Design review of a minibinder against a Streptomycetaceae carrier domain-containing protein

The target was a carrier domain-containing protein from Streptomycetaceae, possibly a single domain of it.

Target sequence: MTFELVKEILTTKGGLAPGPITPDASLAGAGVDSMALVVLSLQLEDRLGLEISEDDLSTAASVGGLAEMISRHAERRV

Starting binder sequence: GMTEEEARREFERRAREARDAWAERYLAAQAEEGGETPEEVAEYIARLERRLARRVGRLVRAEYERENQ

Predicted structure:
Amino acid sequence: MTFELVKEILTTKGGLAPGPITPDASLAGAGVDSMALVVLSLQLEDRLGLEISEDDLSTAASVGGLAEMISRHAERRV
Amino acid sequence: GMTEEEARREFERRAREARDAWAERYLAAQAEEGGETPEEVAEYIARLERRLARRVGRLVRAEYERENQ
Repeated sequence: MTFELVKEILTTKGGLAPGPITPDASLAGAGVDSMALVVLSLQLEDRLGLEISEDDLSTAASVGGLAEMISRHAERRV
Repeated sequence: GMTEEEARREFERRAREARDAWAERYLAAQAEEGGETPEEVAEYIARLERRLARRVGRLVRAEYERENQ
């Protein structure tokens, strides 16, 4: 669920191609650069009220890892 | 090696190139889908540009601090 949200944001708002975006893809391999992280961070704040900085997001090893990080932040809000 | 000012220019140049490439793809998609008004698109871009500028500043500062540890 969260991975699909991340992929949707990256493709629809981040301008990334969907093919390279897989759970095991590294951020570099998926094309996730500083602009993509900024887009993701902003969309998470707007849609879900989650406060995750671009710097924190950049620490994920894979796009699946991004999704896990986001899920953990969402749980902490509860 | 590269000076702090040269590092800043390089990070800023890369950020501008990424922003320009993203903006071209995003605006083309918006025109085709027609989902947002021009004002909504402009506000979104302005918010992203401010965040990107802050991130570039942090990356430059982190590079300088790493070299001075």

Binding was never measured, and every structure and outcome described here is a computational prediction.

Step 1 changed Tyr44 to Phe in the binder's second helix. The variant was predicted to hold the target about as tightly as the starting design, which remained the baseline. Tyr44 had rested against target Lys13, whereas Phe only grazed target Lys13, Val39 and Gln43. The hydroxyl apparently contributed little in this background.

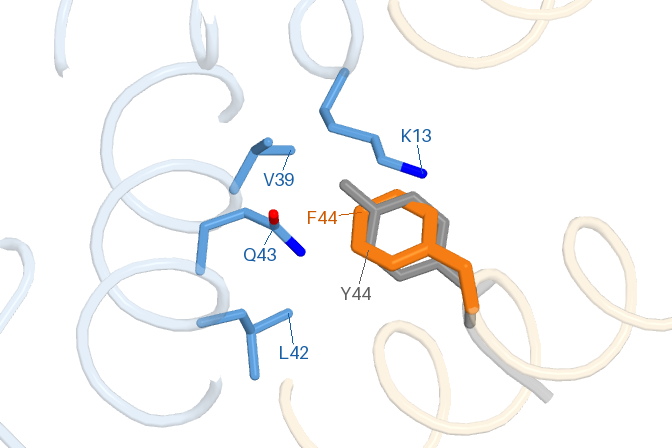
Tyr44 to Phe, with the old side chain in gray, the new one in orange, and target Lys13, Val39, Leu42 and Gln43 in blue. Only one of the repeated predictions is pictured each time, with dashes for its possible hydrogen bonds; the text goes by what most predictions agree on, which may be fewer bonds.

Step 2 combined Tyr26 to Phe in the first helix with Leu52 to Tyr, Arg55 to Lys and Leu59 to Gln in the second. This binder was expected to bind less tightly and was dropped. In the baseline, binder Tyr26 lay against target Lys13, and binder Arg55 formed a salt bridge with target Asp55. The variant could not be placed reliably on the target, so its contacts offered no explanation.

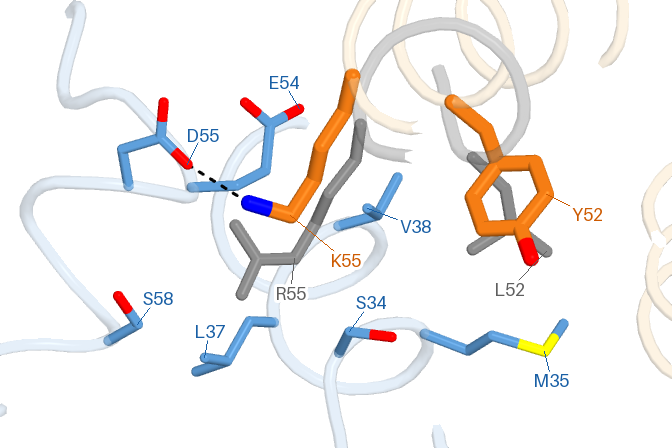
Arg55 to Lys and Leu52 to Tyr, near target Met35, Val38, Glu54 and Asp55.

Step 3 changed Trp22 to Ile in the first helix. The prediction placed it below the baseline. Trp22 had hydrogen bonded to the backbone of target Lys13 and covered target Gly14 and Met35. With Ile, no dependable binding arrangement emerged. Ile has neither the broad indole ring nor its NH donor, and either loss could have mattered. Trp22 stayed.

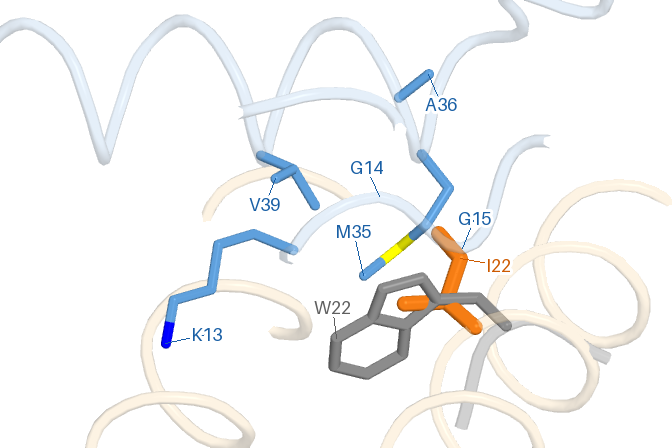
Trp22 to Ile, overlaid on the baseline pose beside target Lys13, Gly14, Met35 and Val39.

Step 4 changed Arg55 to Tyr in the second helix. The computed result was a gain in binding. Arg55 had touched target Glu54 and paired with target Asp55. Tyr gave up the salt bridge but lay against both acids and reached target Ser34, Leu37 and Val38. Binder Leu52 also settled against target Val38, while binder Tyr26 left target Lys13. An aromatic ring probably suited this partly nonpolar patch better than a flexible charged chain. The variant became the baseline.

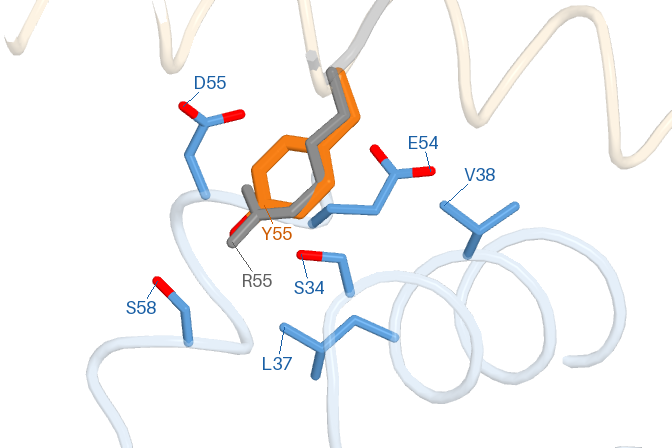
Arg55 to Tyr, with target Ser34, Leu37, Val38, Glu54 and Asp55.

Step 5 paired Trp22 to Asn with Arg25 to His in the first helix. Predicted affinity was far lower, and neither was kept. Binder Trp22 and Arg25 had hydrogen bonded to the target backbone from Lys13 to Gly15, with the indole also covering target Met35 and Val39. The shorter replacements plausibly could not span these distances, although the variant's position was too uncertain to show it.

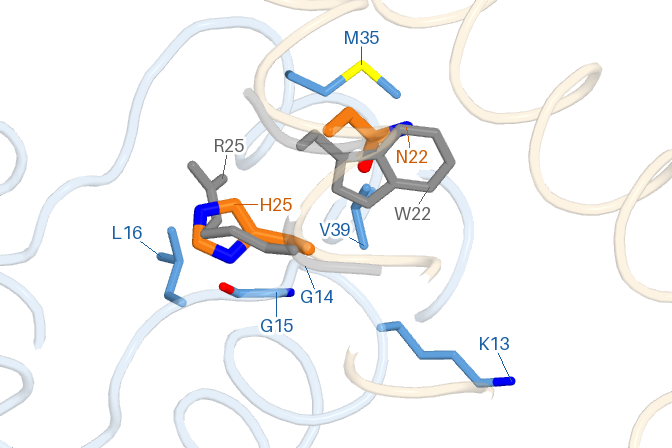
Trp22 to Asn and Arg25 to His, overlaid on the baseline pose near target Lys13, Gly14, Gly15 and Met35.

Step 6 changed Leu48 to Gln and Arg58 to Thr in the second helix. The binder was modelled as holding the target far more loosely, and the baseline stood. Leu48 had sat among target Met35, Val38, Val39 and Leu42, and Arg58 had bridged to target Glu54 and Asp55. No trustworthy complex emerged. A polar amide on a greasy surface and the loss of a matching charge were both plausible causes.

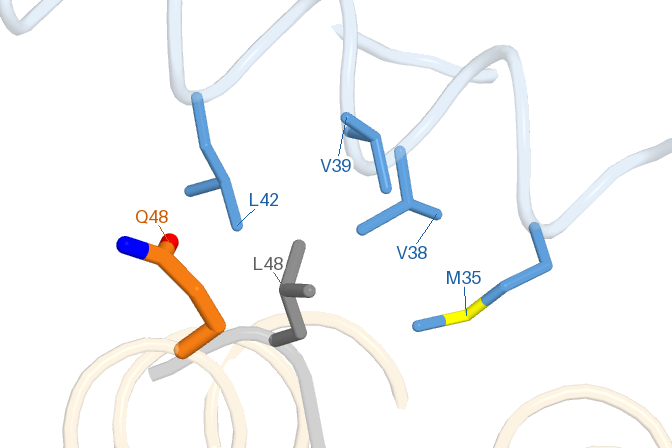
Leu48 to Gln, among target Met35, Val38, Val39 and Leu42.

Step 7 changed Tyr44 to Phe, Arg47 to Met, Leu48 to Gly and Arg51 to Ser along the second helix. Binding was expected to be weaker, so the set was discarded. Replacing the arginines removed salt bridges to target Asp46 and Glu45, and Gly48 hardly reached the target's hydrophobic patch. Phe44 still met target Lys13 but lacked the hydrogen bond that Tyr44 had made to its backbone since step 4. Glycine may also have loosened the helix, but the effects could not be separated.

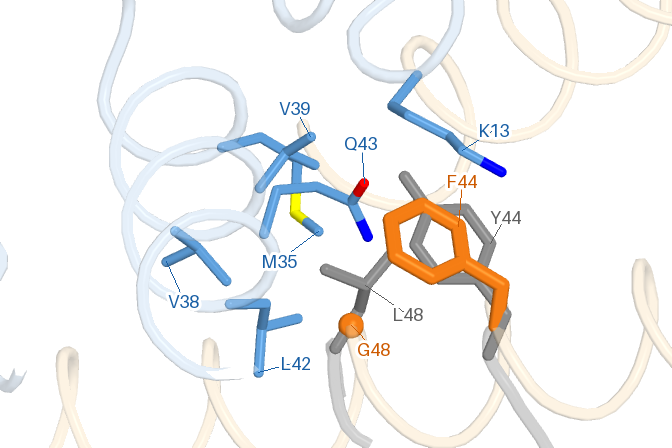
Tyr44 to Phe and Leu48 to Gly, with target Lys13, Met35, Val38, Val39, Leu42 and Gln43.

Step 8 combined Ala18 to Pro in the first helix with Tyr44 to Leu. The computation ranked it below the baseline, which was retained. Pro18 made contact with target Asp33, but Leu44 lost the tyrosine's hydrogen bond and packing at target Lys13 and only brushed target Leu42. The cost may have come from the shorter reach of Leu, from proline straining the helix, or from both.

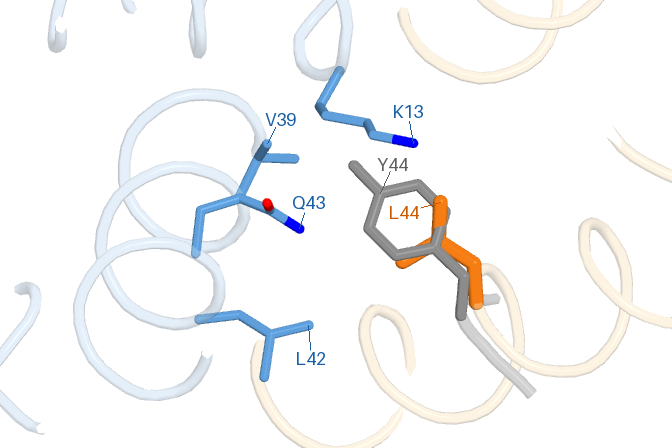
Tyr44 to Leu, beside target Lys13, Val39, Leu42 and Gln43.

Step 9 changed Leu48 to Ala alone. The prediction was essentially no change in binding. Ala kept only faint contact with target Met35, Val38 and Leu42, while binder Leu52 picked up target Met35, perhaps compensating. Despite its central location, the full bulk of Leu48 seemed dispensable here. With nothing gained, the baseline kept Leu.

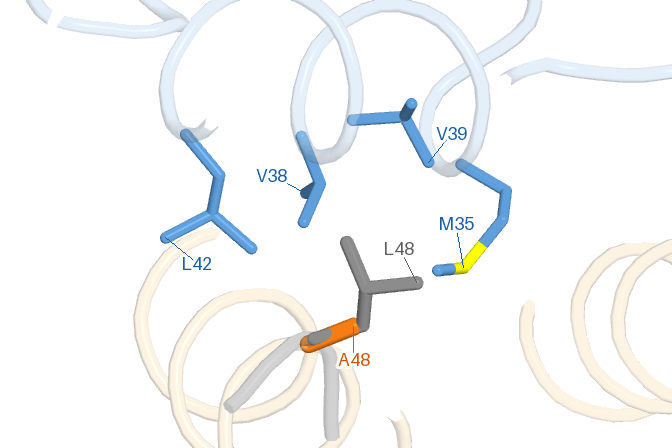
Leu48 to Ala, facing target Met35, Val38, Val39 and Leu42.

Step 10 introduced Glu4 to Leu, Arg14 to Glu and Ala29 to Gln in the first helix, and Glu63 to Lys in the second. Predicted affinity was higher, and all four entered the baseline. None of the original residues had held steady contact with the target. Among the replacements only Gln29 did, hydrogen bonding to the backbone of target Thr11. Binder Tyr26 also returned to target Lys13. The new hydrogen bond was the most visible explanation, but Gln29 was not tested alone.

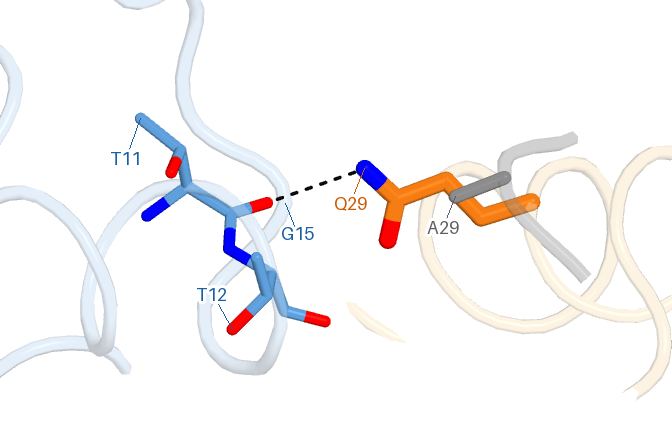
Ala29 to Gln, near target Thr11, Thr12 and Gly15.

Step 11 combined Arg8 to Glu, Glu14 to Leu, Tyr44 to Leu and Arg61 to Leu. The binder was predicted to grip the target more loosely and was set aside. Only position 44 lay at the interface, where Leu again lost target Lys13 and scarcely reached target Leu42. Binder Arg25 also lost its hydrogen bond to target Gly15. The resemblance to step 8 cast suspicion on Leu44, though other mutations accompanied it both times.

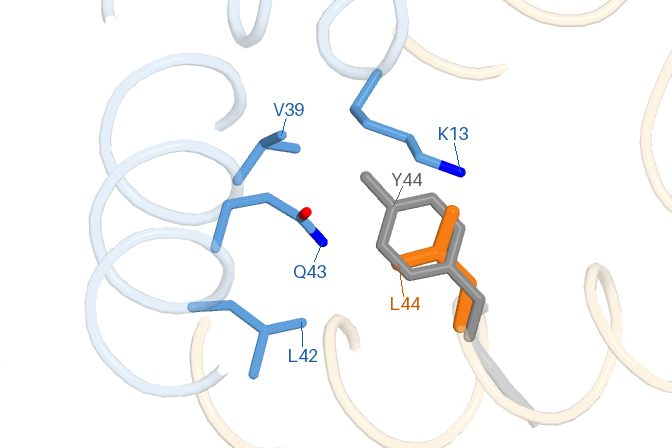
Tyr44 to Leu, with target Lys13, Val39, Leu42 and Gln43 around it.

Step 12 changed Ala18 to Gln in the first helix and Val60 to Ala in the second. This variant was expected to bind more tightly and became the baseline. Ala18 had only skimmed the target, whereas Gln lay against target Asp33 and hydrogen bonded to the backbone of target Ser34 and Met35. Those residues begin a helix, where exposed backbone NH groups can welcome an amide oxygen. Position 60 made no lasting contact before or after, so Gln18 was the likelier contributor, though it was not isolated.

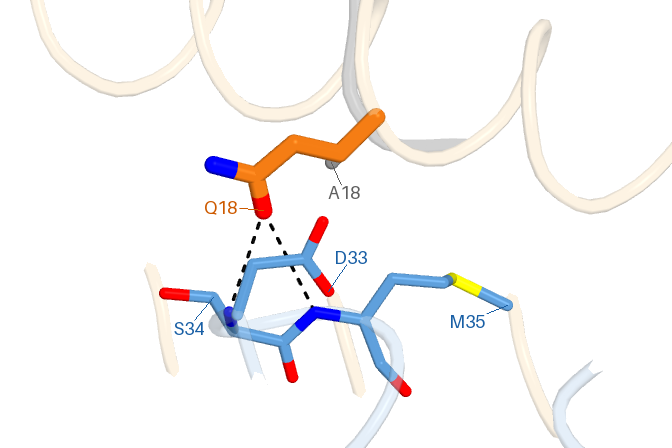
Ala18 to Gln, beside target Asp33, Ser34 and Met35.

Step 13 brought together Glu14 to Arg, Gln18 to Pro, Gln29 to Lys and Tyr44 to Leu. The prediction put it far below the baseline, and it went no further. The side chains replaced at 18, 29 and 44 had all hydrogen bonded to the target backbone. Losing these anchors together, with a proline added to a helix, may explain why no well-defined complex was found.

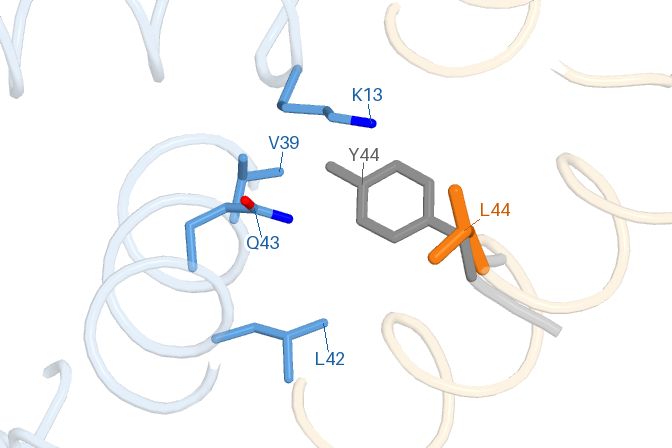
Tyr44 to Leu, overlaid on the baseline pose near target Lys13, Val39, Leu42 and Gln43.

Step 14 changed Tyr55 to Val. The computed result was a large loss of binding. Val touched only target Glu54, giving up target Ser34, Leu37, Val38 and Asp55, and binder Arg58 lost its salt bridge to target Glu54. Together with step 4, this suggested that the site rewarded the ring's reach and breadth, and that hydrophobicity alone was insufficient. Tyr55 stayed.

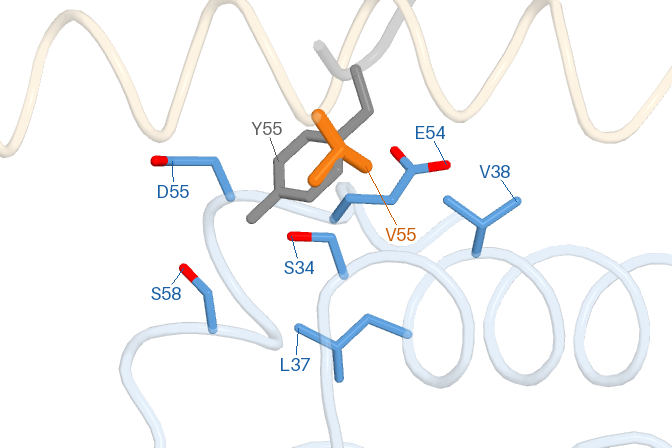
Tyr55 to Val, with target Ser34, Leu37, Val38, Glu54 and Asp55.

Step 15 changed Arg25 to Asp in the first helix. Modelled affinity was lower, so Arg was kept. It had lain against target Gly15 and hydrogen bonded to its backbone, while the short Asp barely reached and had no side-chain donor for a carbonyl. Binder Gln29 also lost target Thr11, and binder Tyr26 and Glu36 lost their packing and salt bridge, respectively, with target Lys13. Arg25 seemed to steady this whole edge of the interface.

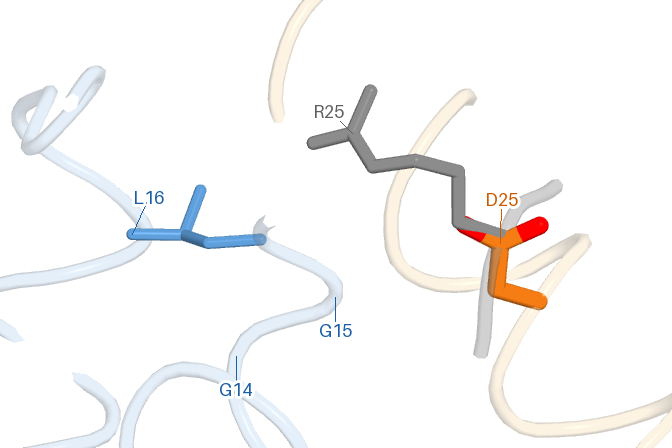
Arg25 to Asp, next to target Gly14, Gly15 and Leu16.

Step 16 changed Arg58 to Ala and Leu59 to Pro in the second helix. The predicted hold on the target was far looser, and both were rejected. Ala58 lost the salt bridges to target Glu54 and Asp55, and Pro59 lost a faint contact with target Ser34. On the other helix, binder Gln18 and Gln29 lost hydrogen bonds to target Ser34 and Thr11. Proline may have distorted the binder, so the cost could not be assigned to the missing charge alone.

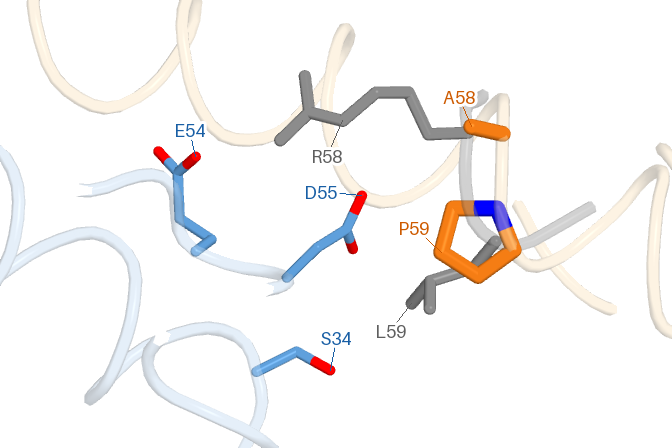
Arg58 to Ala and Leu59 to Pro, near target Ser34, Glu54 and Asp55.

Step 17 combined Gln18 to Glu, Trp22 to Tyr, Gln29 to Leu and Leu48 to Val. This binder was expected to bind far less tightly and was not carried forward. Glu18 put a negative charge beside target Asp33, Leu29 lost the hydrogen bond to target Thr11, and Val48 retained only target Leu42. Tyr22 reproduced the tryptophan's contacts, but binder Tyr44 lost its hydrogen bond to target Lys13. Charge repulsion and lost hydrogen bonds were plausible contributors.

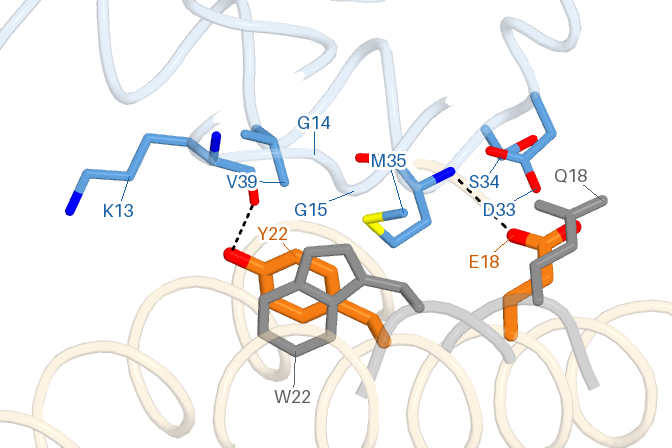
Trp22 to Tyr and Gln18 to Glu, with target Lys13, Gly14, Asp33, Ser34 and Met35.

Step 18 changed Gln18 to Arg, Tyr44 to Ala, Arg47 to Val and Leu48 to Met. The computation ranked it far below the baseline, which stood. Arg18 might in principle have paired with target Asp33, but the set removed the side chains bonded to the backbone of target Ser34, Met35 and Lys13, along with the partner of target Asp46. The variant's placement was too unreliable to tell which change mattered.

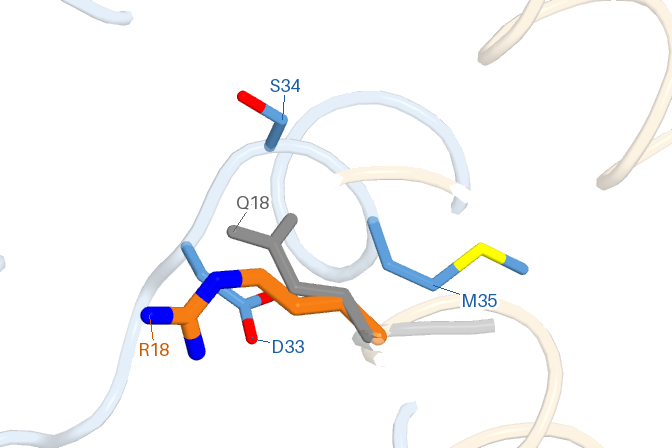
Gln18 to Arg, overlaid on the baseline pose beside target Asp33, Ser34 and Met35.

The best design was the baseline established at step 12, predicted to bind far better than the start. It carried Glu4 to Leu, Arg14 to Glu, Ala18 to Gln, Ala29 to Gln, Arg55 to Tyr, Val60 to Ala and Glu63 to Lys.

Final binder sequence: GMTLEEARREFEREAREQRDAWAERYLAQQAEEGGETPEEVAEYIARLERRLARYVGRLARAKYERENQ

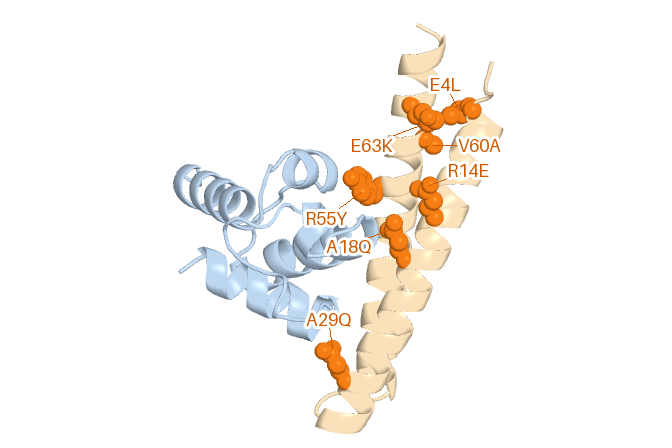
The final complex, with the target in pale blue, the binder in pale orange, and side chains that differ from the start as orange spheres.

Overall, the predictions favored large aromatic side chains around the target's hydrophobic helix face, supported by hydrogen bonds to its backbone. Single mutations gave the firmest evidence for three binder residues: Tyr55 spreading across target Ser34, Leu37 and Val38, Trp22 covering target Gly14 and Met35 while bonding to the target's Lys13 backbone, and Arg25 acting as a long donor to target Gly15. Neutral amides at binder positions 18 and 29 were also favored, although each arrived with other mutations.

The preferred designs kept an aromatic residue at binder position 44, where Phe matched Tyr in the starting background, and a nonpolar one at 48, where Ala matched Leu. They also kept binder Arg47, Arg51 and Arg58 opposite target Glu45, Asp46, Glu54 and Asp55, though none of these arginines was tested alone. The predictions argued against small branched replacements at binder positions 22 and 55 and an acid at 25. With less certainty, because the mutations came in groups, they also disfavored an acid facing target Asp33, Leu or Ala at binder position 44, a polar residue at 48, and proline within either binder helix.